Mutating a nanobody against a VapC family ribonuclease

The target was a VapC toxin family PIN domain ribonuclease from the Bacteroidota/Chlorobiota group: MEEPMRRGFDTGYFVKYATGELSELHRQALRDLAVEDRRGVANGLVIYELKKLGYRGVLDMEDAEWLAEIVGDACEVDRYLSDSFLDEAARLSHGNDLSMADAMMLATALRHDADELYTTDHDLLAYEGPIEVVLV

The starting binder was this nanobody, numbered sequentially along its chain: EVQLVESGGGLVQPGRSLTLSCAASGFKSGVIFMGWYRQAPGKQRELVAAILYGIKTYADSVKGRFTISRDNAKNSIYLQMNSLRPEDTALYYCAAATDSSDLDLYWGQGTQVTVSS

Folding the sequences together gives this model.
């Protein structure tokens, strides 16, 4: 059955996207959604992390703010923290030895029934559930 | 315990080269950022070169002269500094961040580089 592919994206994906460091295949993952007038899925922590990289001087602050806007344009940004979401994220963190941020990004992808999660973080490869983790 | 240890600093003449090393240990999760900062007397600490999510970046003042690299097997980064100038004189710090550290930077103790005739 051909349903539209649902894709989640983390902070590292967007940093690589903005700097031109993604392969054409991985860049196309977001572009294909935009061509079809669809958006990816991201957790609100992506916005938080981009801004913090700016405040830390790791990214120029203007670039960090611009990139946060791009995330909001390209993705449906999930900012809701229900008890059931937090329980799921905590279970994922414990069961896969993931950071809070990775666990929340994975939990968001699960909530939105994502088929794929695009990430720079090798730690997410420990996950063996229904979402295909795509290391970029 | 997280630890970053720099080495390779020293006194060199203008135009010469130096390689700085930073050995990292004690990190429990993936390191998303490693980089070199420097601070000259009376100046603010500034980013020199970094690897963020695998992407190398450089300050404009060092582009073409400095090269950052990472050896994942040794958990180390290096800064190859060529064509050194007196204005490169500074205390050089290694820094790192992980997702689990809420992107806070861990710092080394610094290694002095002095470029003088």
């Amino acid at each position: 059955m051909e349903e539209p592919m649902r894709r989640g994206f983390d902070t590292g994906y967007f940093v690589k996207y903005a700097t031109g460091e993604l392969s054409e295949l991985h860049r196309q993952a977001l572009r294909d959604l935009a061509v079809e007038d669809r958006r990816g899925v991201a957790n609100g922590l992506v916005i938080y992390e981009l801004k913090k990289l700016g405040y830390r001087g790791v990214l120029d602050m203007e670039d960090a703010e611009w990139l946060a806007e791009i995330v909001g344009d390209a993705c449906e940004v999930d900012r809701y923290l229900s008890d059931s979401f937090l329980d799921e994220a905590a279970r994922l963190s414990h069961g896969n030895d993931l950071s809070m941020a990775d666990a929340m990004m994975l939990a968001t992808a699960l909530r939105h029934d994502a088929d794929e999660l695009y990430t720079t973080d090798h730690d997410l490869l420990a996950y063996e559930g229904p979402i295909e983790v795509v290391l970029v | 315990e997280v630890q970053l240890v720099e080495s390779g600093g020293g006194l060199v003449q203008p135009g010469r080269s130096l390689t700085l090393s930073c050995a990292a240990s004690g990190f429990k999760s993936g390191v998303i950022f490693m980089g070199w900062y420097r601070q000259a007397p009376g100046k603010q600490r500034e980013l020199v070169a970094a690897i963020l999510y695998g992407i190398k970046t450089y300050a404009d003042s060092v582009k073409g002269r400095f090269t950052i690299s990472r050896d994942n097997a040794k958990n180390s980064i290096y800064l190859q500094m060529n064509s050194l100038r007196p204005e490169d004189t500074a205390l050089y710090y290694c820094a790192a961040a992980t997702d689990s550290s809420d992107l806070d930077l861990y710092w080394g103790q610094g290694t002095q580089v002095t470029v003088s005739s």

All structures and binding outcomes described here were computed predictions, and none was tested by experiment.

The first variant carried Y53T in the binder's CDR2 loop and was predicted to bind less strongly than the starting design, which served as the parent sequence. Y53 had rested against target residues G12, V15 and T120. With threonine, the binder could not be placed reliably, perhaps because the short side chain could not cover the same surface as the ring.

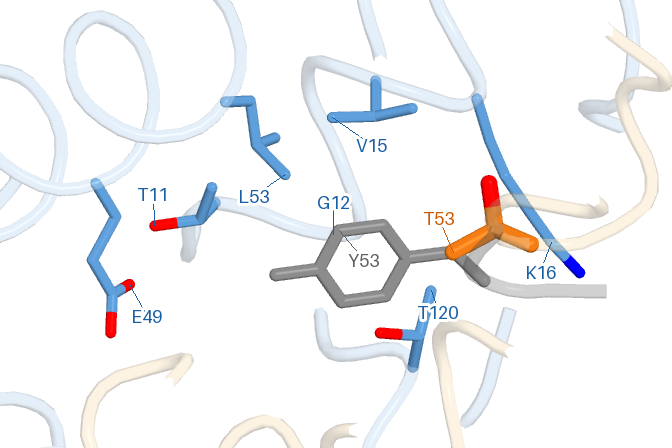
Y53T near target G12, V15 and T120, with the old side chain in gray, the new one in orange and target residues in blue. The close-ups each come from a single predicted structure, whose polar contacts are dashed; the text goes by what most predictions agree on, which may be fewer bonds.

The modelled interface for Y53G was likely worse than that of the parent sequence. Glycine left no side chain to meet target G12, V15 and T120, and no dependable binding arrangement emerged. It may also have made the loop more flexible.

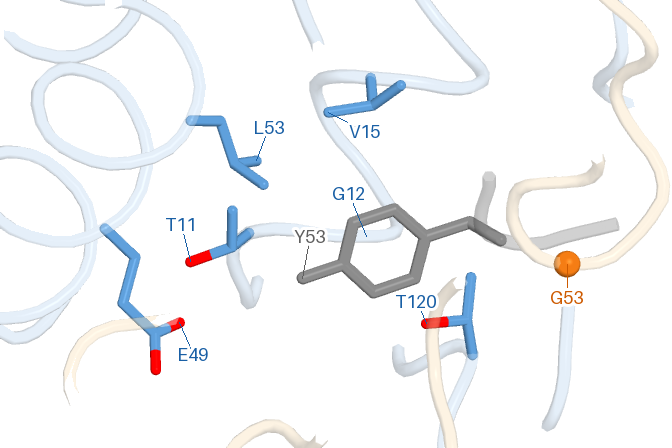
Y53G laid onto the parent's pose, near target G12, V15 and T120.

With Y53I and the CDR3 mutation D102K, the binder was expected to bind less tightly. Binder D102 had formed a hydrogen bond with target Y48, and both a salt bridge and a backbone hydrogen bond with target K52. Lysine reversed the charge facing K52, while isoleucine removed the ring at binder position 53. The resulting complex was uncertain, and either mutation could have been responsible.

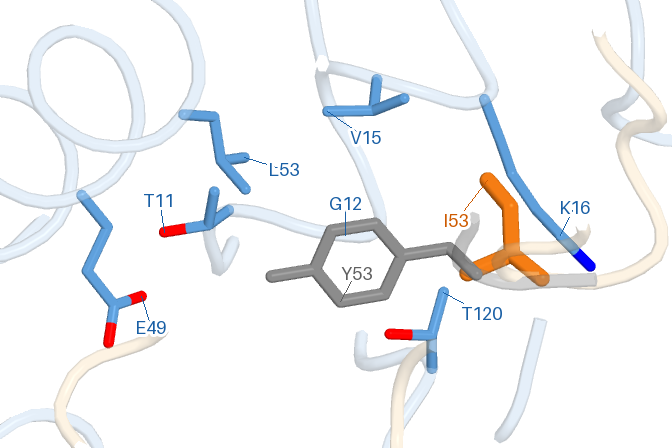
Y53I laid onto the parent's pose, near target G12, V15 and T120.

Introducing G30P into CDR1 weakened predicted binding. G30 had only grazed target D123, yet the proline variant had no well-defined position on the target. So slight a contact explained little, although proline may have restricted a backbone that needed the freedom of glycine.

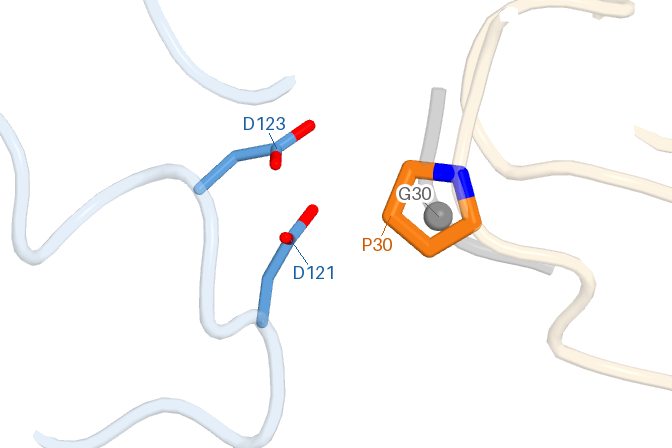
G30P beside target D121 and D123.

For D104G in CDR3, the computed interface was probably poorer than the parent's. Binder D104 had made salt bridges with K52 and R56, two basic residues about one turn apart on a target helix. Glycine could supply neither, which plausibly explained why this variant could not be docked with confidence.

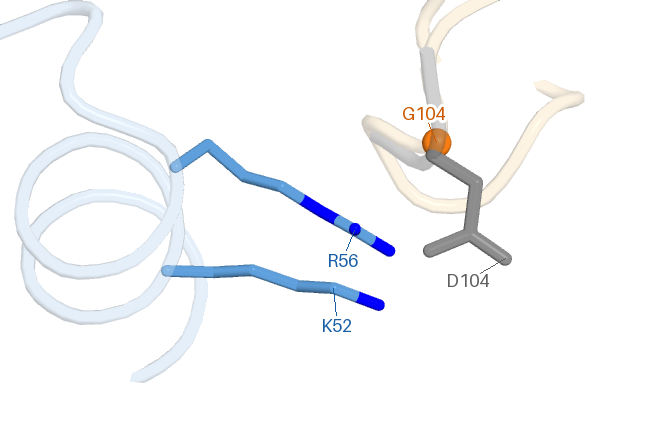
D104G beside target K52 and R56.

With L103E, the binder was expected to hold the target less tightly. L103 had packed against target E49, K52 and L53, and its replacement left the binding geometry unresolved. Glutamate might have paired with K52, but losing a nonpolar contact and bringing a negative charge near E49 probably cost more.

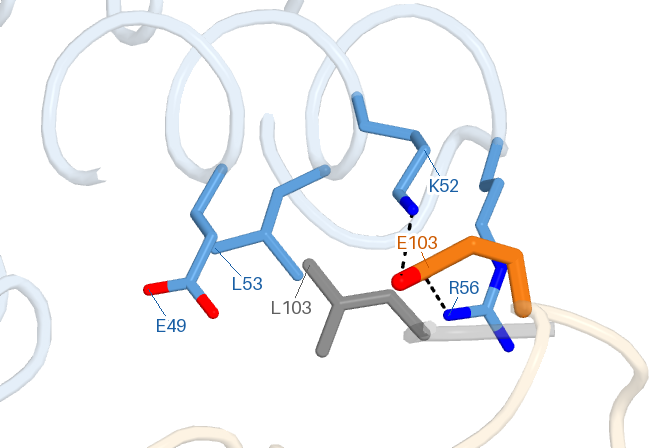
L103E among target E49, K52, L53 and R56.

When the binder carried G30V, it was predicted to bind less strongly. Glycine's faint contact with target D123 again offered little explanation, and the variant gave no trustworthy model of the complex. The valine and proline results together suggested limited room at this position, or a backbone shape best suited to glycine.

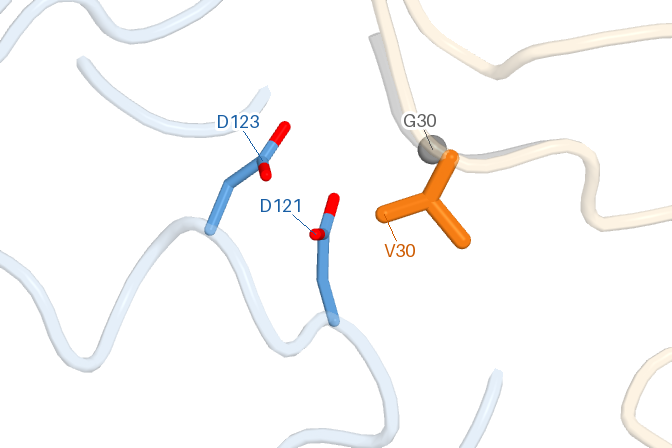
G30V beside target D121 and D123.

The predicted interface for D99L in CDR3 was likely worse than that of the parent sequence. Binder D99 had sat close to three acidic target residues, E49, D102 and D121. Leucine removed the like charge but produced no convincing placement, so relieving that repulsion was apparently not enough.

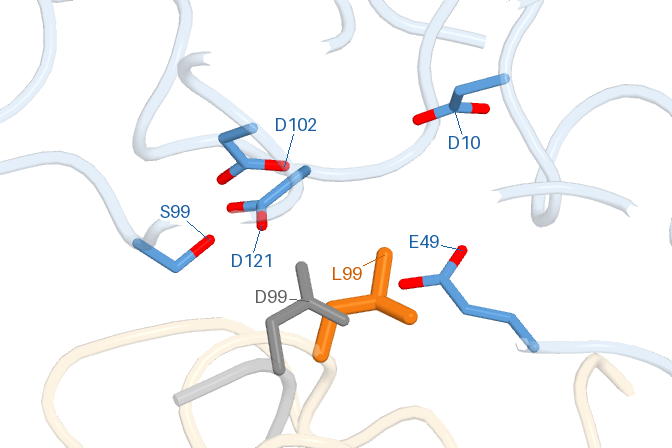
D99L near target E49, D102 and D121.

With D99F, the binder was expected to bind more tightly. In place of an aspartate crowded by like charges, F99 packed against target T11, E49 and L53. Because leucine had also removed the charge, the benefit probably depended on the size or flat shape of the ring.

The binder also shifted on the target. Its F33, A50 and Y53 gained contacts with target L53, V58 and K16, respectively, while its Y53 left target G12 and its I55 left target V15 and K16. This rearrangement may have contributed as well. The D99F variant became the parent sequence.

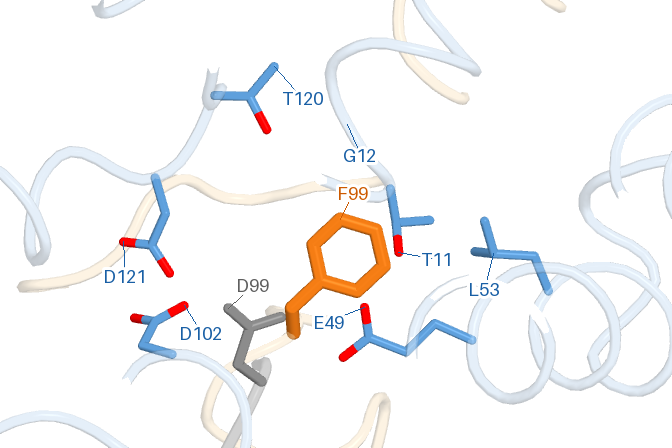
D99F near target T11, E49 and L53.

Adding S29R in CDR1 made predicted binding far weaker. S29 had formed a hydrogen bond with target D123, and with arginine the binder no longer had a reliable orientation. Although arginine can pair with aspartate, it may have been too long for a site that accommodated serine.

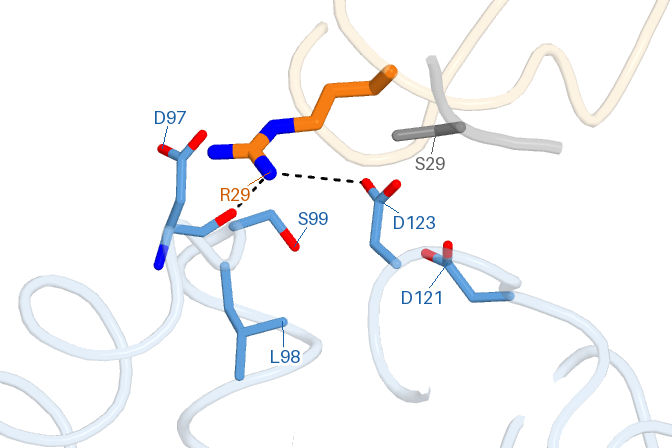
S29R near target D97, D121 and D123.

The modelled interface for L103Y was likely much worse than the parent's. In the shifted complex, L103 had lain against target K52 and L53 and made a backbone hydrogen bond with target R56. No credible arrangement was found for tyrosine. Taken with L103E, this suggested that the site preferred a nonpolar side chain of moderate size.

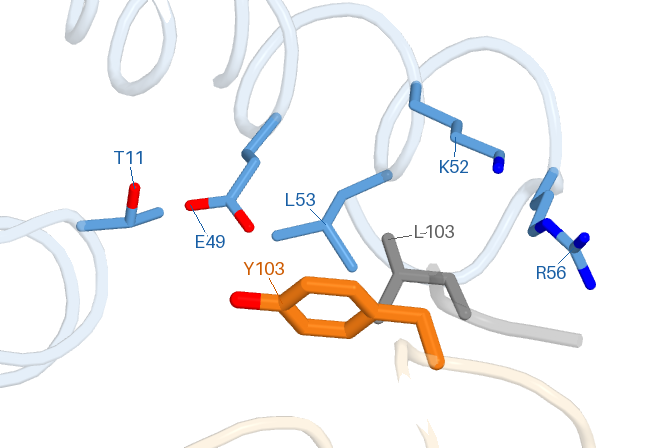
L103Y near target K52, L53 and R56.

With S29G and I32D together in CDR1, the binder was expected to bind about as tightly as before. G29 lost the hydrogen bond to target D123 and only brushed that residue and H122, while binder position 32 exchanged a marginal contact with target L53 for one with T120. Elsewhere, binder K28 and I55 gained packing against target D123 and L59, and binder S100 gained a hydrogen bond to target D102. Binder F33 and A50 lost their respective contacts with target L53 and V58. These changes may have cancelled out, and the parent sequence was kept.

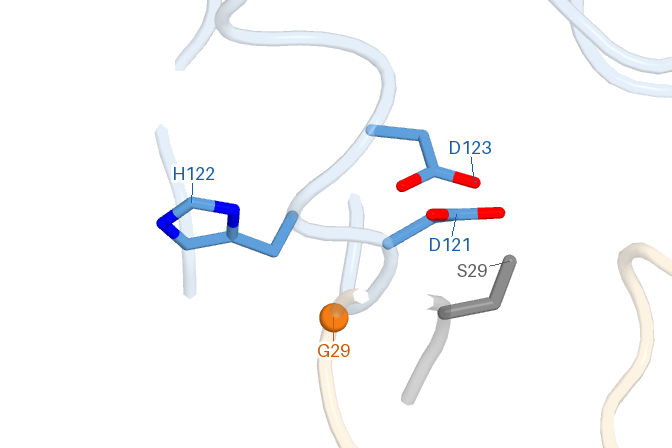
S29G near target D121, H122 and D123.

When F33Y in CDR1 and I55Y in CDR2 were introduced together, the binder was predicted to bind more strongly. Y33 kept phenylalanine's contacts with target L53 and V58. Whereas I55 had packed only against target T19, Y55 also reached L59 and formed hydrogen bonds with target D60, including its backbone, and D63. Binder L52 lost contact with target V58. The new bonds made Y55 a plausible source of the gain, but neither mutation was tested alone. Both entered the parent sequence.

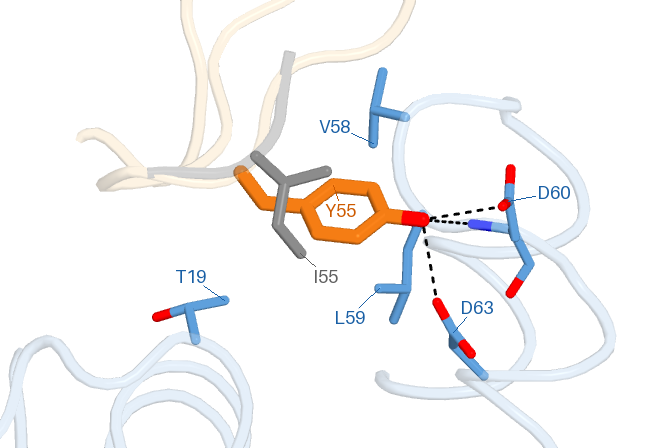
I55Y near target T19, L59, D60 and D63.

For Y55W, the computed interface was probably worse than that of the new parent sequence. Tryptophan spread across target A18, T19, L59, D63 and L67 but lost the hydrogen bonds to D60 and D63. Binder L52 regained target V58, and binder F99 lost target L53. Broader packing apparently did not compensate for the missing tyrosine hydroxyl.

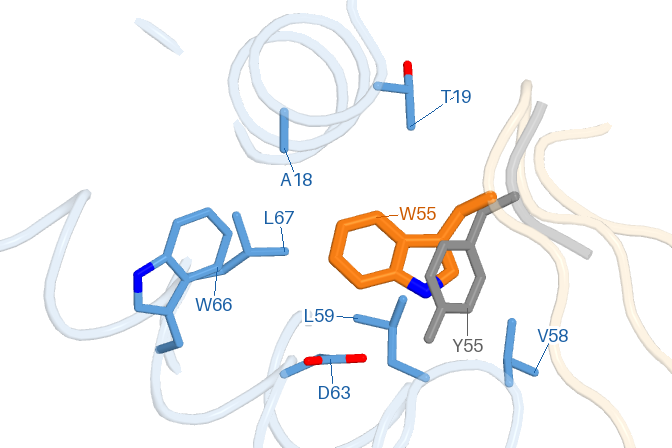
Y55W among target A18, T19, L59, D63 and L67.

With I32D alone, the binder was expected to bind more tightly. I32 had scarcely reached target L53, and D32 scarcely reached target T120, so direct contacts did not explain the gain. The effect may have been indirect, since binder L52 and Y55 gained packing against target V58 and D63, although binder Y33 lost target L53. The earlier variant containing I32D had also carried S29G and lacked the two new tyrosines, and either difference could have accounted for its neutral result. I32D was carried forward.

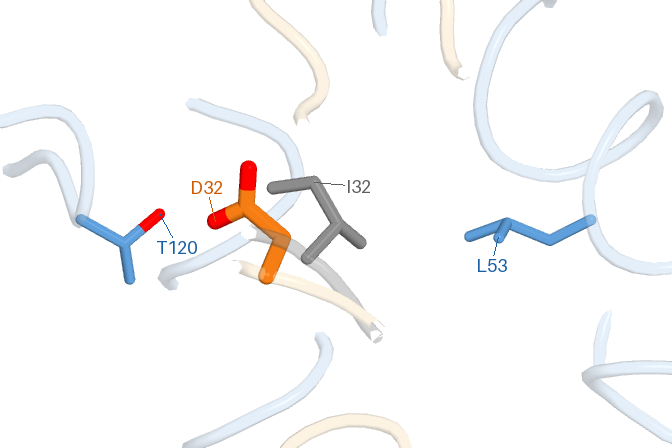
I32D near target L53 and T120.

Introducing Y55R made the binder's predicted hold on the target far weaker. Arginine formed salt bridges with target D60 and D63 and still touched L59, but it gave up tyrosine's packing against T19 and D63 and its hydrogen bond to the D60 backbone. Considered alongside isoleucine and tryptophan, this suggested that the site favored a ring bearing a well-placed hydroxyl over either complementary charge or bulk alone.

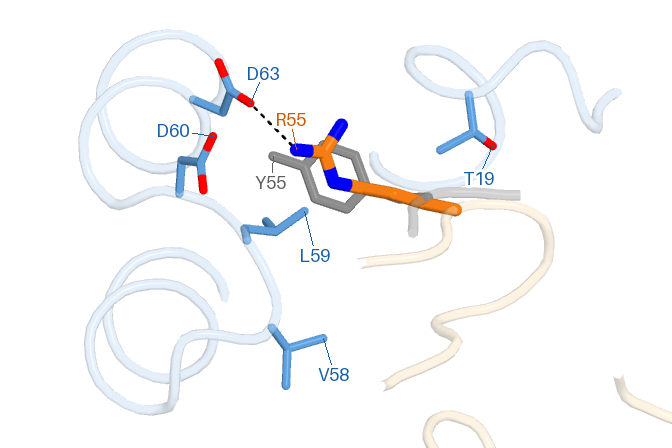
Y55R near target T19, L59, D60 and D63.

The predicted interface for T57Y in CDR2 was likely far worse than that of the parent sequence. T57 had made a hydrogen bond to the backbone of target V58, whereas Y57 merely skimmed target G57, V58 and D60. Binder A50 also lost target V58, though binder K28 gained target D123. Tyrosine probably held its hydroxyl too far out to replace that of threonine.

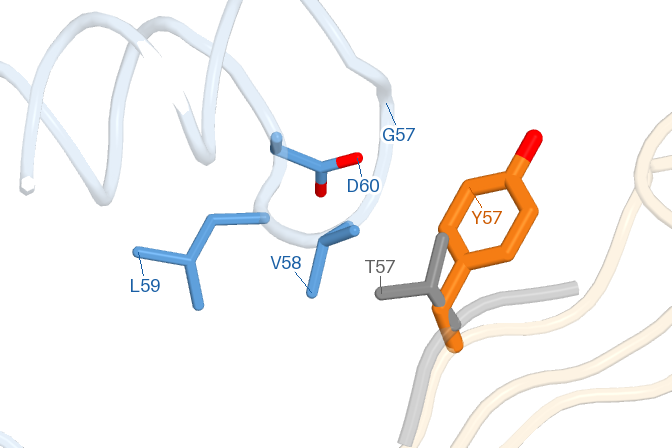
T57Y near target G57, V58 and D60.

The best design combined I32D, F33Y, I55Y and D99F. It was predicted to bind far better than the starting nanobody, and its interface was modelled with moderate confidence.

Its sequence was: EVQLVESGGGLVQPGRSLTLSCAASGFKSGVDYMGWYRQAPGKQRELVAAILYGYKTYADSVKGRFTISRDNAKNSIYLQMNSLRPEDTALYYCAAATFSSDLDLYWGQGTQVTVSS

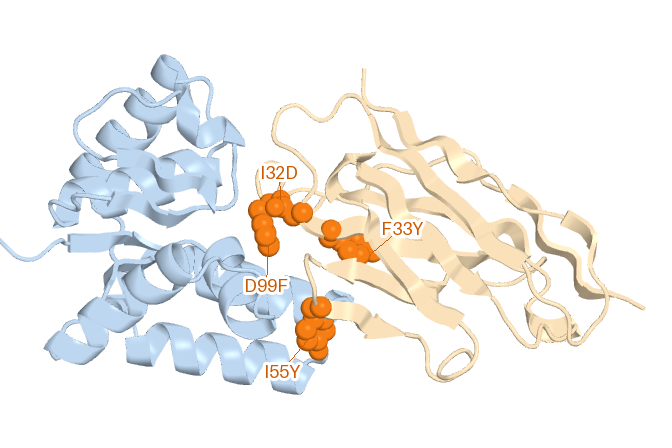
The final complex, with the target in pale blue, the binder in pale orange and the side chains changed by I32D, F33Y, I55Y and D99F as orange spheres.

Overall, the predictions favored aromatic side chains at three binder positions: Y53 against target V15, K16 and T120; F99 against target T11, E49 and L53; and Y55 against target T19 and L59, with hydrogen bonds to D63 and the D60 backbone. Binder L52 and Y33 added packing around target V58. In CDR3, the preferred pattern was a leucine at 103, against target K52 and L53, flanked by aspartates at 102 and 104. The support for those aspartates was less direct, because binder D102 was never changed alone and the salt bridges of D104 were seen in the starting complex but not the final one.

The predictions also favored small residues in the binder at S29, G30 and T57, and aspartate at 32 in the final background. They disfavored enlarging those small residues, removing the ring at 53, placing leucine at 99, putting glutamate or tyrosine at 103 or glycine at 104, and trading the tyrosine at 55 for greater bulk or a positive charge.